User: The target is a secreted protein from Puccinia striiformis, or possibly one domain of it.

Target sequence: MNFSSFSMMLILGLIHCGATYARFPCNNPAYPGPHQATCSRPMKPSDFDPDFPPKKRERWMKSMSIVAPAKPSGGHLTCEHVSIDGHPSEKDKCCKFPKPLEAGNHDNYFNSILATLCYNA

Starting minibinder sequence: NSPEDIEDAKVLFKLLEELDDALDNVKDLEKIEDKLMQLAQVMSKVGFGVDEKEAFKYIEEIEKNPEQRDKLRYRIRTLPEAVEEYLKRHQ

In silico complex, binder last:
Amino acid sequence: MNFSSFSMMLILGLIHCGATYARFPCNNPAYPGPHQATCSRPMKPSDFDPDFPPKKRERWMKSMSIVAPAKPSGGHLTCEHVSIDGHPSEKDKCCKFPKPLEAGNHDNYFNSILATLCYNA
Amino acid sequence: NSPEDIEDAKVLFKLLEELDDALDNVKDLEKIEDKLMQLAQVMSKVGFGVDEKEAFKYIEEIEKNPEQRDKLRYRIRTLPEAVEEYLKRHQ
Repeated sequence: MNFSSFSMMLILGLIHCGATYARFPCNNPAYPGPHQATCSRPMKPSDFDPDFPPKKRERWMKSMSIVAPAKPSGGHLTCEHVSIDGHPSEKDKCCKFPKPLEAGNHDNYFNSILATLCYNA
Repeated sequence: NSPEDIEDAKVLFKLLEELDDALDNVKDLEKIEDKLMQLAQVMSKVGFGVDEKEAFKYIEEIEKNPEQRDKLRYRIRTLPEAVEEYLKRHQ
């Protein structure tokens, strides 16, 4: 894909969101303002470094999630078939992150923090 | 300062208050550690100069030396003013 085609794909992606008049279920009027369509799953042991203290890993694994941007599909954003660092997404969220998630990247958050930044889609 | 910066600051102030309460009222070191990591996570993501790796190293120091709790308490009680001053300069 040449640079012009890539730029056109990005523009179409933005127009597509506007042209469909719907974002990935992030249009709940009870939560005004732009939210990022976000996929999440619980943290798993493989998400920690192998030498991470096992007792802390077990504790924080239960209280943290890993998140990634929803992907474009058929005129909307979706978490269907989204894999986050080797494991399938489990929940759809609409989030206002301090720094928006970039496509192809993922991040982790404590669940208590996600609850303040996000609503369930 | 944008509306998002104000909301980020509110999360930081809430976490600082919760950590201060945990330091005063909770003998459970694990609860203090969890709150410290939550604070560091938000600070790192908003770009306030602390990352999670640095916070984890500090947790190890607190586990080894309980006197480090008094130092943490002092630092936590000065951070709300630093956040407020930062927001004033960037408005």

All structures and binding outcomes here are predictions, with no measured affinities behind them.

What does Y58I do? Binder Y58, in helix 3, has no stable contact with the target.

Advisor: It ranks higher and becomes the parent sequence. I58 does not reach the target either, and binder K45 loses a hydrogen bond to the backbone of target N108, so the contacts do not explain the gain.

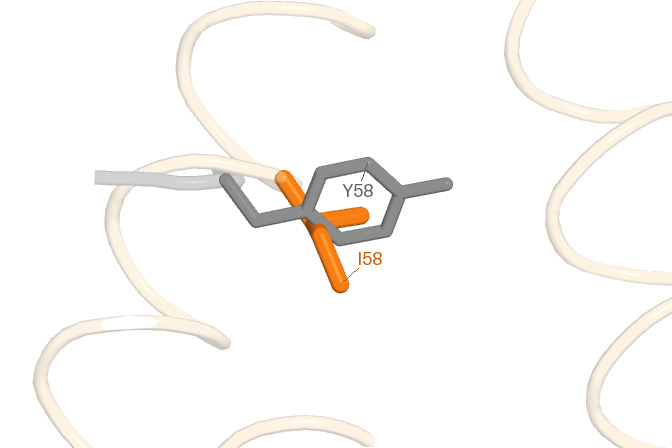
Y58I has no target residue near enough to draw; close-ups show old side chains in gray, new ones in orange and target residues in blue. Throughout, dashed lines are the polar contacts of just the one model drawn; a bond that most other predictions lack is treated as absent in the text.

User: How about D8L/E30D/P80E? Binder D8 rests against target P98, E30 forms a salt bridge with target R59, and P80 makes no contact.

Advisor: The modelled interface deteriorates. L8 and D30 keep the old contacts, and E80 adds none. Elsewhere, target K56 trades its salt bridge with binder E63 for one with E33, and binder F56 loses target P53. The shorter acid at 30 may pull on this region, but the mutations cannot be separated.

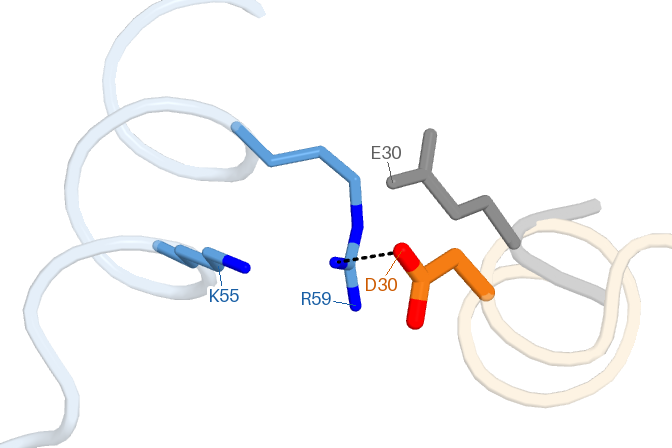
E30D is shown with target K55 and R59.

User: What happens with R75E? Binder R75 sits in helix 4 and does not engage the target.

Advisor: This variant ranks lower, though E75 makes no contact either. The charge reversal might disturb the binder's own electrostatics, but nothing at the interface accounts for the result.

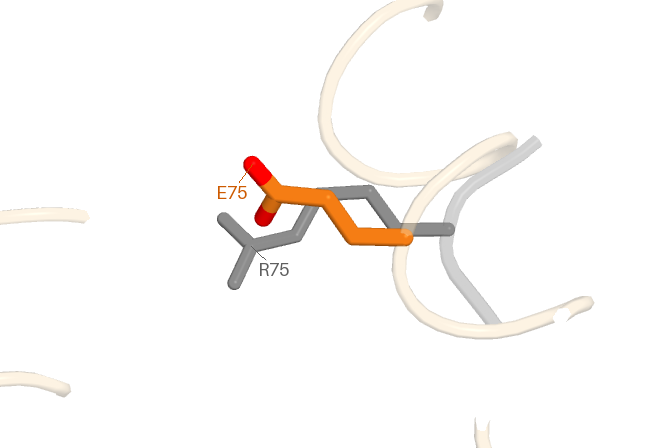
R75E is shown with no target residue in drawing range.

User: And Q38F? Binder Q38, in helix 2, lies against target F110 and I113 and hydrogen bonds to S112.

Advisor: It ranks far lower, and no reliable binding mode is predicted. Despite the hydrophobic neighbours, a rigid phenyl ring is probably a poor fit here, and it cannot make glutamine's hydrogen bond.

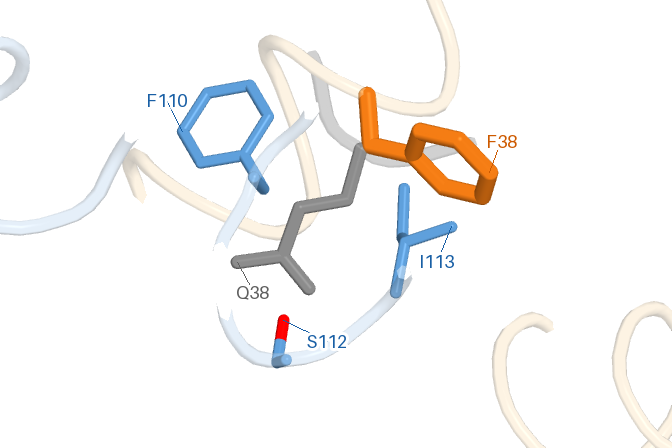
Q38F is overlaid on the parent's pose with target F110, S112 and I113.

User: Consider V11I/Q41N/V46A. Binder V11 grazes target T116 and L117, and V46 packs against target P98. Binder Q41 hydrogen bonds to target N108 and the backbones of N108 and F110, while touching Y109 and I113.

Advisor: The variant falls below the parent sequence. I11 reaches target L117, and N41 keeps the hydrogen bonds, but it leans on F110 instead of Y109 and I113. A46 hardly meets target P98. Packing lost through the two shorter side chains may outweigh the gain at 11.

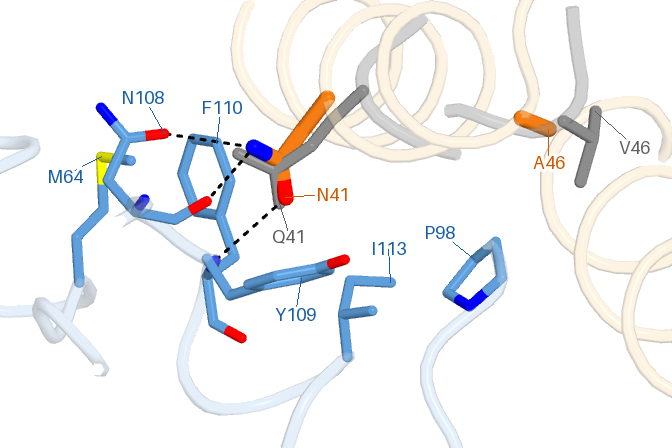
Q41N and V46A are shown with target M64, P98, N108, Y109, F110 and I113.

User: What about E30D/V42I/I59L? Binder E30 pairs with target R59, V42 sits on target I113, and I59 only brushes target K56 and W60.

Advisor: Here the modelled interface deteriorates sharply. D30 bridges to both K55 and R59 on the target, and I42 still meets I113, but L59 has no lasting contact. Binder Q38 loses target I113, and binder F56 loses target F52 and P53. Added salt bridges apparently do not make up for disturbed packing, whichever mutation causes it.

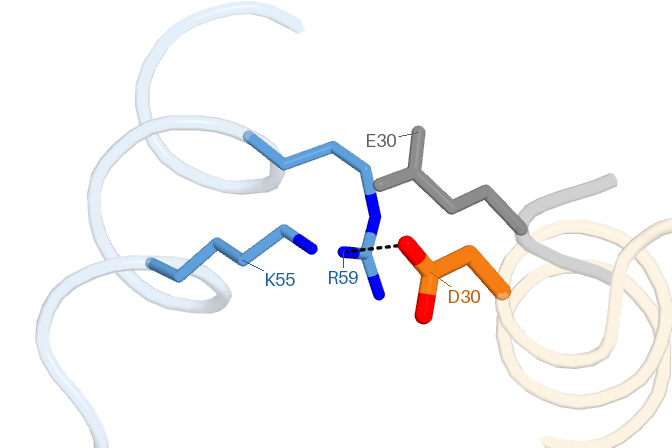
E30D appears beside target K55 and R59.

User: How does E7L/E33D/Q38H fare? Binder E7 has no stable contact, E33 forms a salt bridge with target R59, and Q38 touches target F110, S112 and I113.

Advisor: It ranks much lower. H38 reproduces glutamine's contacts, including the hydrogen bond, and L7 just skims target T116. D33 seems too short to hold the salt bridge, and binder F56 comes off target W60. Those losses are plausible causes, though the histidine could also contribute.

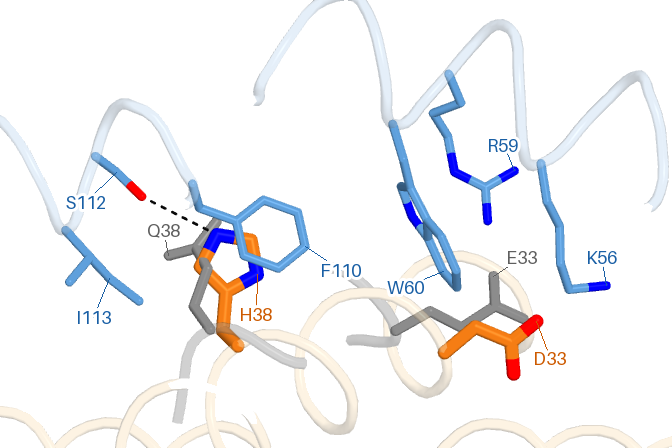
Q38H and E33D are shown with target K56, R59, W60, F110, S112 and I113.

User: And E7D/D34N/K45E? Binder E7 is free of the target, while D34 pairs with target R59 and hydrogen bonds to W60. Binder K45 pairs with target D107 and lies along P98 and Y109.

Advisor: The ranking drops steeply, and the predictions settle on no trustworthy complex. Asparagine removes the charge facing target R59, and glutamate puts a like charge near target D107. Either could be damaging, and this variant does not tell them apart.

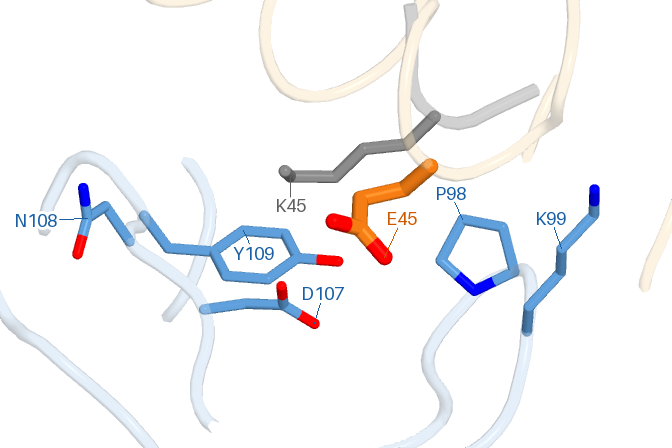
K45E is shown with target P98, K99, D107, N108 and Y109.

User: What does V42P do? Binder V42 contacts target I113 from helix 2.

Advisor: It ranks far below the parent sequence, with no dependable pose. Proline lacks the backbone NH a helix needs, so it probably distorts the segment carrying binder Q38, Q41 and K45.

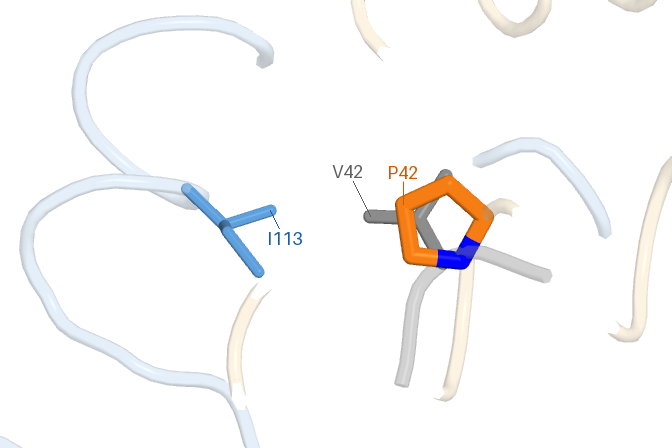
V42P is overlaid on the parent's pose beside target I113.

User: What about E7F? Binder E7, in helix 1, has no regular partner on the target.

Advisor: The ranking is essentially unchanged, so the parent sequence stays. F7 does settle against target P98 and L117, but extra hydrophobic contact at this edge appears to add little.

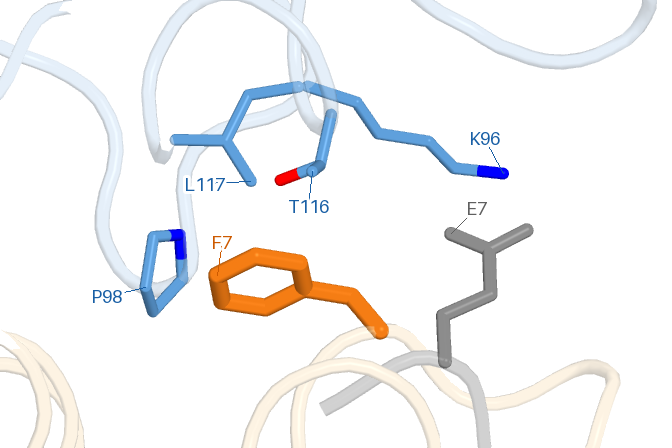
E7F is shown with target K96, P98, T116 and L117.

User: Consider D8V/K45H/E63D. Binder D8 touches target P98, K45 contacts target P98 and Y109 and pairs with D107, and E63 pairs with target K56.

Advisor: The modelled interface deteriorates badly, and the binder shifts position. V8 only grazes target T116 and L117, H45 lies on P98 and L117, and D63 reaches nothing. Binder F56 also leaves target F52 and P53. Mostly neutral histidine and short aspartate give up the original salt bridges, which may help hold the binder in place.

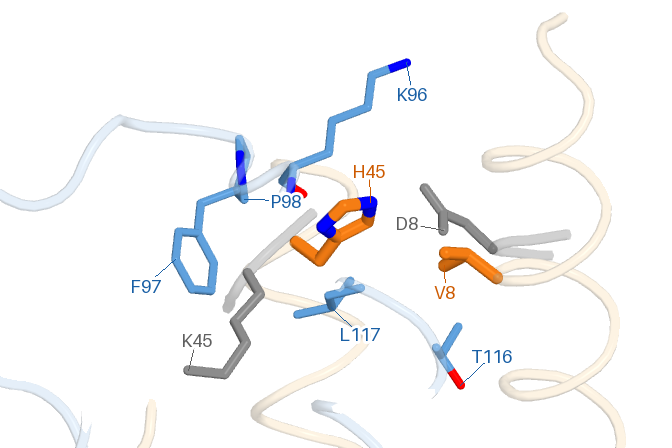
K45H and D8V are shown with target K96, F97, P98, T116 and L117, with the old binder overlaid on the new pose.

User: How about D8V/M37I/I59Q? Binder D8 meets target P98, M37 packs against target W60 and F110, and I59 lightly touches target K56 and W60.

Advisor: This one ranks far lower, and its placement on the target is uncertain. Branched isoleucine may not fit against the aromatic rings as flexible methionine does, and glutamine adds polarity beside target W60. Neither effect is isolated from the other or from D8V.

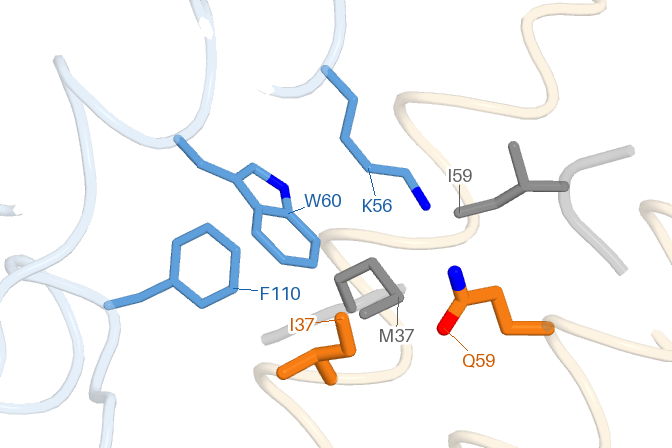
M37I and I59Q are shown with target K56, W60 and F110.

User: And D8A/M37G/F56V? Binder D8 rests on target P98, M37 on target W60 and F110, and F56 on target F52, P53, K56 and W60.

Advisor: There is a large fall in rank, along with a shifted pose. A8 and G37 keep only faint contact with the old partners, and V56 keeps none. Stripping hydrophobic bulk from around target W60 is the likely cost, and glycine may also weaken helix 2.

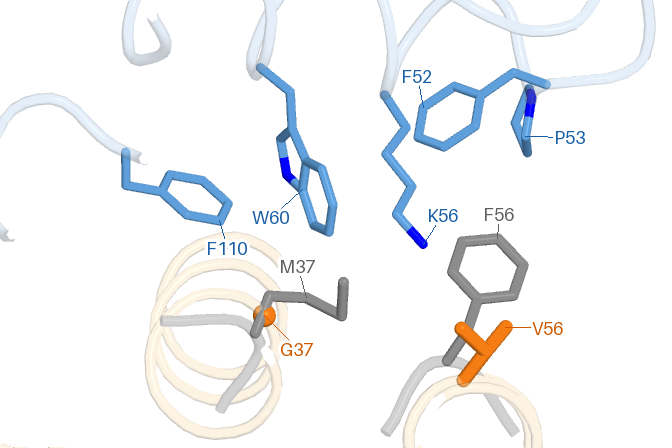
F56V and M37G are shown with target F52, P53, K56, W60 and F110.

User: What happens with E4D/L15F/F56L? Binder E4 and L15 have no stable target contact in the parent sequence, while F56 covers target F52, P53, K56 and W60.

Advisor: The modelled interface improves, and this becomes the new parent sequence. F15 packs against target S112, I113 and T116, L56 retains target F52 and W60, and D4 makes no contact. Binder V11 now engages target T116 and L117, and binder K14 reaches T116, although binder Q38 loses I113 and binder K45 loses P98. Closer packing of helix 1 on the target helix is a plausible reason, but no mutation can take sole credit.

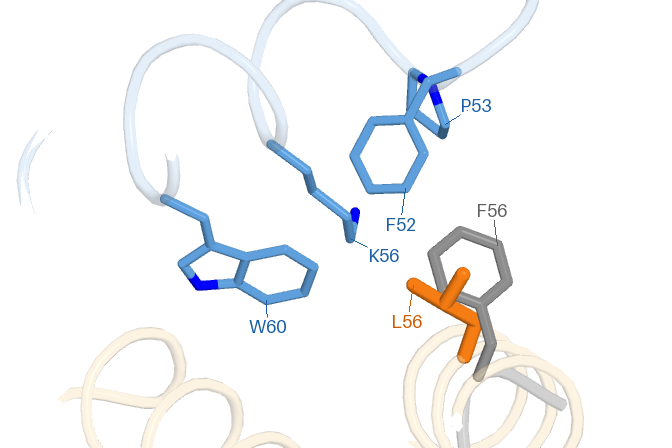
F56L is shown with target F52, P53, K56 and W60.

User: What about F48L/I59L/R75E? Binder I59 now packs against target W60, while F48, in a loop, and R75 make no contact.

Advisor: The variant ranks lower. None of the new residues holds a target contact, so position 59 loses W60. Leucine's different branching may be responsible, but R75E lowers the rank by itself on the earlier parent sequence and could do so here.

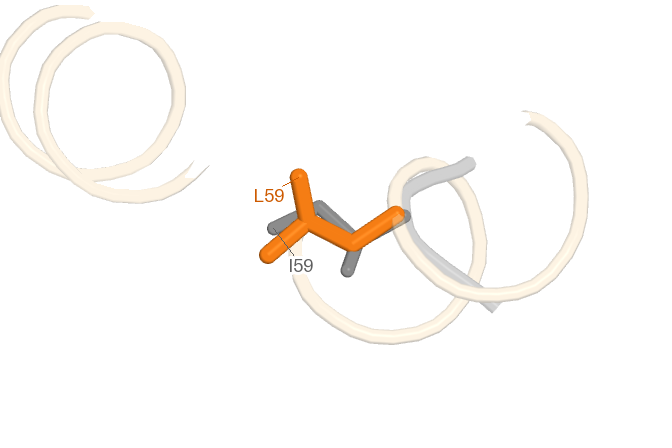
I59L is shown with the old binder overlaid on the new pose and no target residue near enough to draw.

User: And L56N? Binder L56 lies against target F52 and W60.

Advisor: The rank falls a long way, and no convincing complex emerges. Asparagine is close to leucine in size but polar, which suggests that these aromatic rings need a hydrophobic partner.

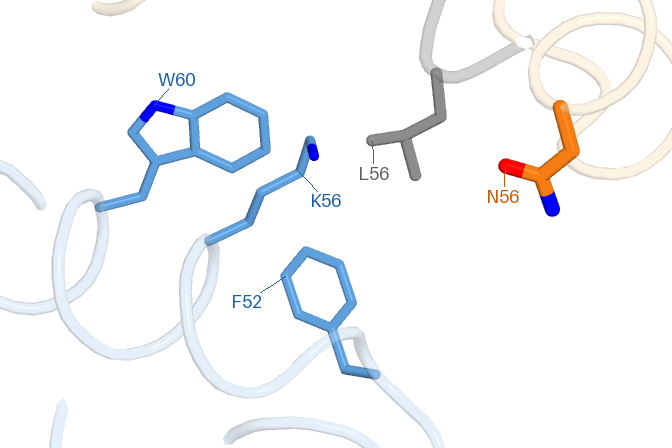
L56N is overlaid on the parent's pose with target F52, K56 and W60.

User: What does F48L do alone? Binder F48 stays clear of the target.

Advisor: It ranks about level with the parent sequence and is not carried forward. L48 makes no contact either. This points to I59L, R75E or both as the cost in F48L/I59L/R75E.

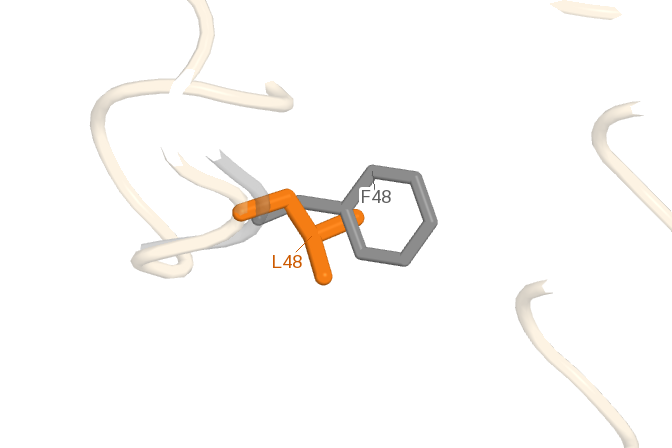
F48L is shown without target residues, as none lies close enough.

User: How does E18N/M37F/R75E fare? Binder E18 and R75 have no stable contacts, and M37 sits against target W60 and F110.

Advisor: It ranks far lower, without a credible pose. A rigid ring may crowd the space that methionine fills, in keeping with the poor showing of the other variants that replace M37. All of them carry additional mutations, however, including the unfavorable R75E here.

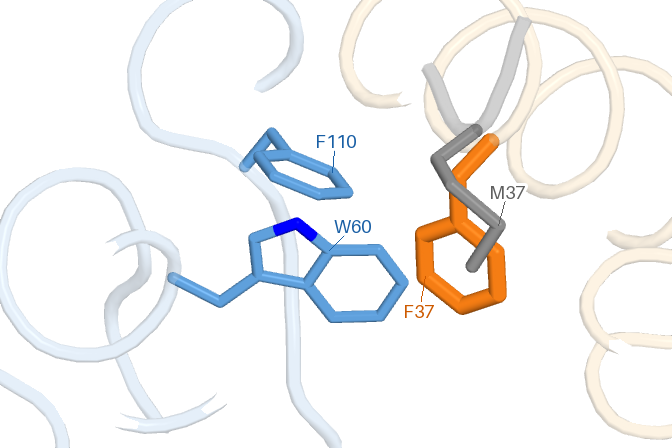
M37F is shown with target W60 and F110.

User: And E54Q? Binder E54, in helix 3, does not engage the target.

Advisor: The ranking holds roughly steady, and the parent sequence is retained. Q54 also makes no contact, so this charge seems to matter little.

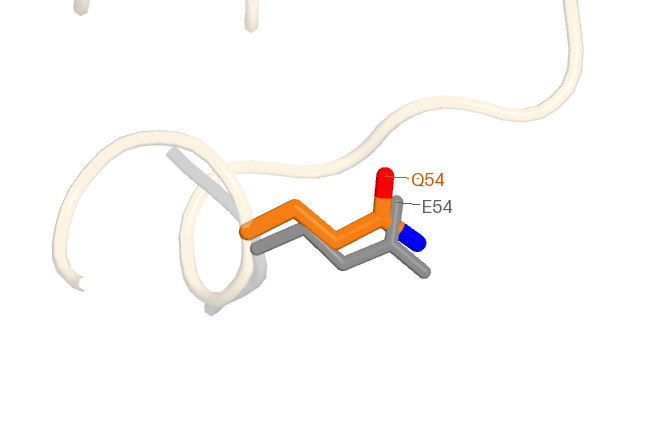
E54Q is shown with no target residue close enough to include.

User: Which design is best overall, and what does this target want from a binder?

Advisor: The best carries Y58I and E4D/L15F/F56L. It ranks far higher than the start, with a confidently predicted interface.

Final sequence: NSPDDIEDAKVLFKFLEELDDALDNVKDLEKIEDKLMQLAQVMSKVGFGVDEKEALKIIEEIEKNPEQRDKLRYRIRTLPEAVEEYLKRHQ

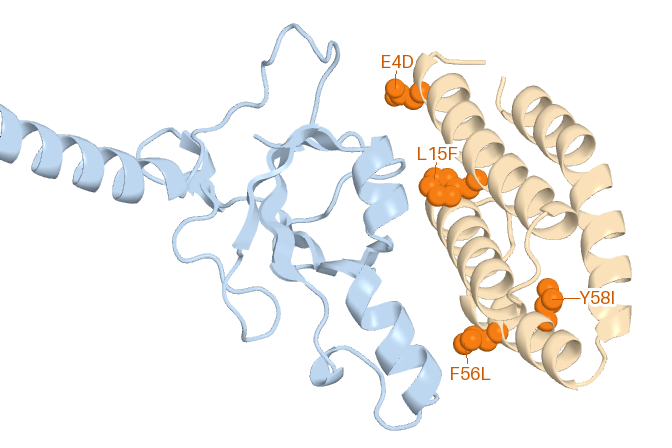
The final complex shows the target in pale blue, the binder in pale orange and the side chains that differ from the start as orange spheres.

The predictions favor well-fitted hydrophobic side chains against the target's aromatic patch: binder M37 on W60 and F110, leucine or phenylalanine at binder 56 on F52 and W60, and binder I59 on W60. In the best design, binder V11, K14, F15 and V42 cover the target helix from S112 to L117, while binder D8 and V46 rest on target P98.

They also favor keeping the polar partners. Binder Q38 hydrogen bonds to target S112, and binder Q41 to N108 and the backbone of that strand. Binder E30, E33 and D34 face target R59, binder E63 pairs with target K56, and binder K45 pairs with target D107. The evidence for Q41, these charges, M37 and I59 comes from combined mutations, so their individual weights are uncertain.

The clearest things to avoid in the binder are phenylalanine at 38, proline at 42, a polar residue like asparagine at 56 and, less severely, glutamate at 75. Variants that shorten the interface glutamates or replace D34, M37 or K45 also rank lower. Extra contacts alone, as with E7F, do not ensure stronger predicted binding.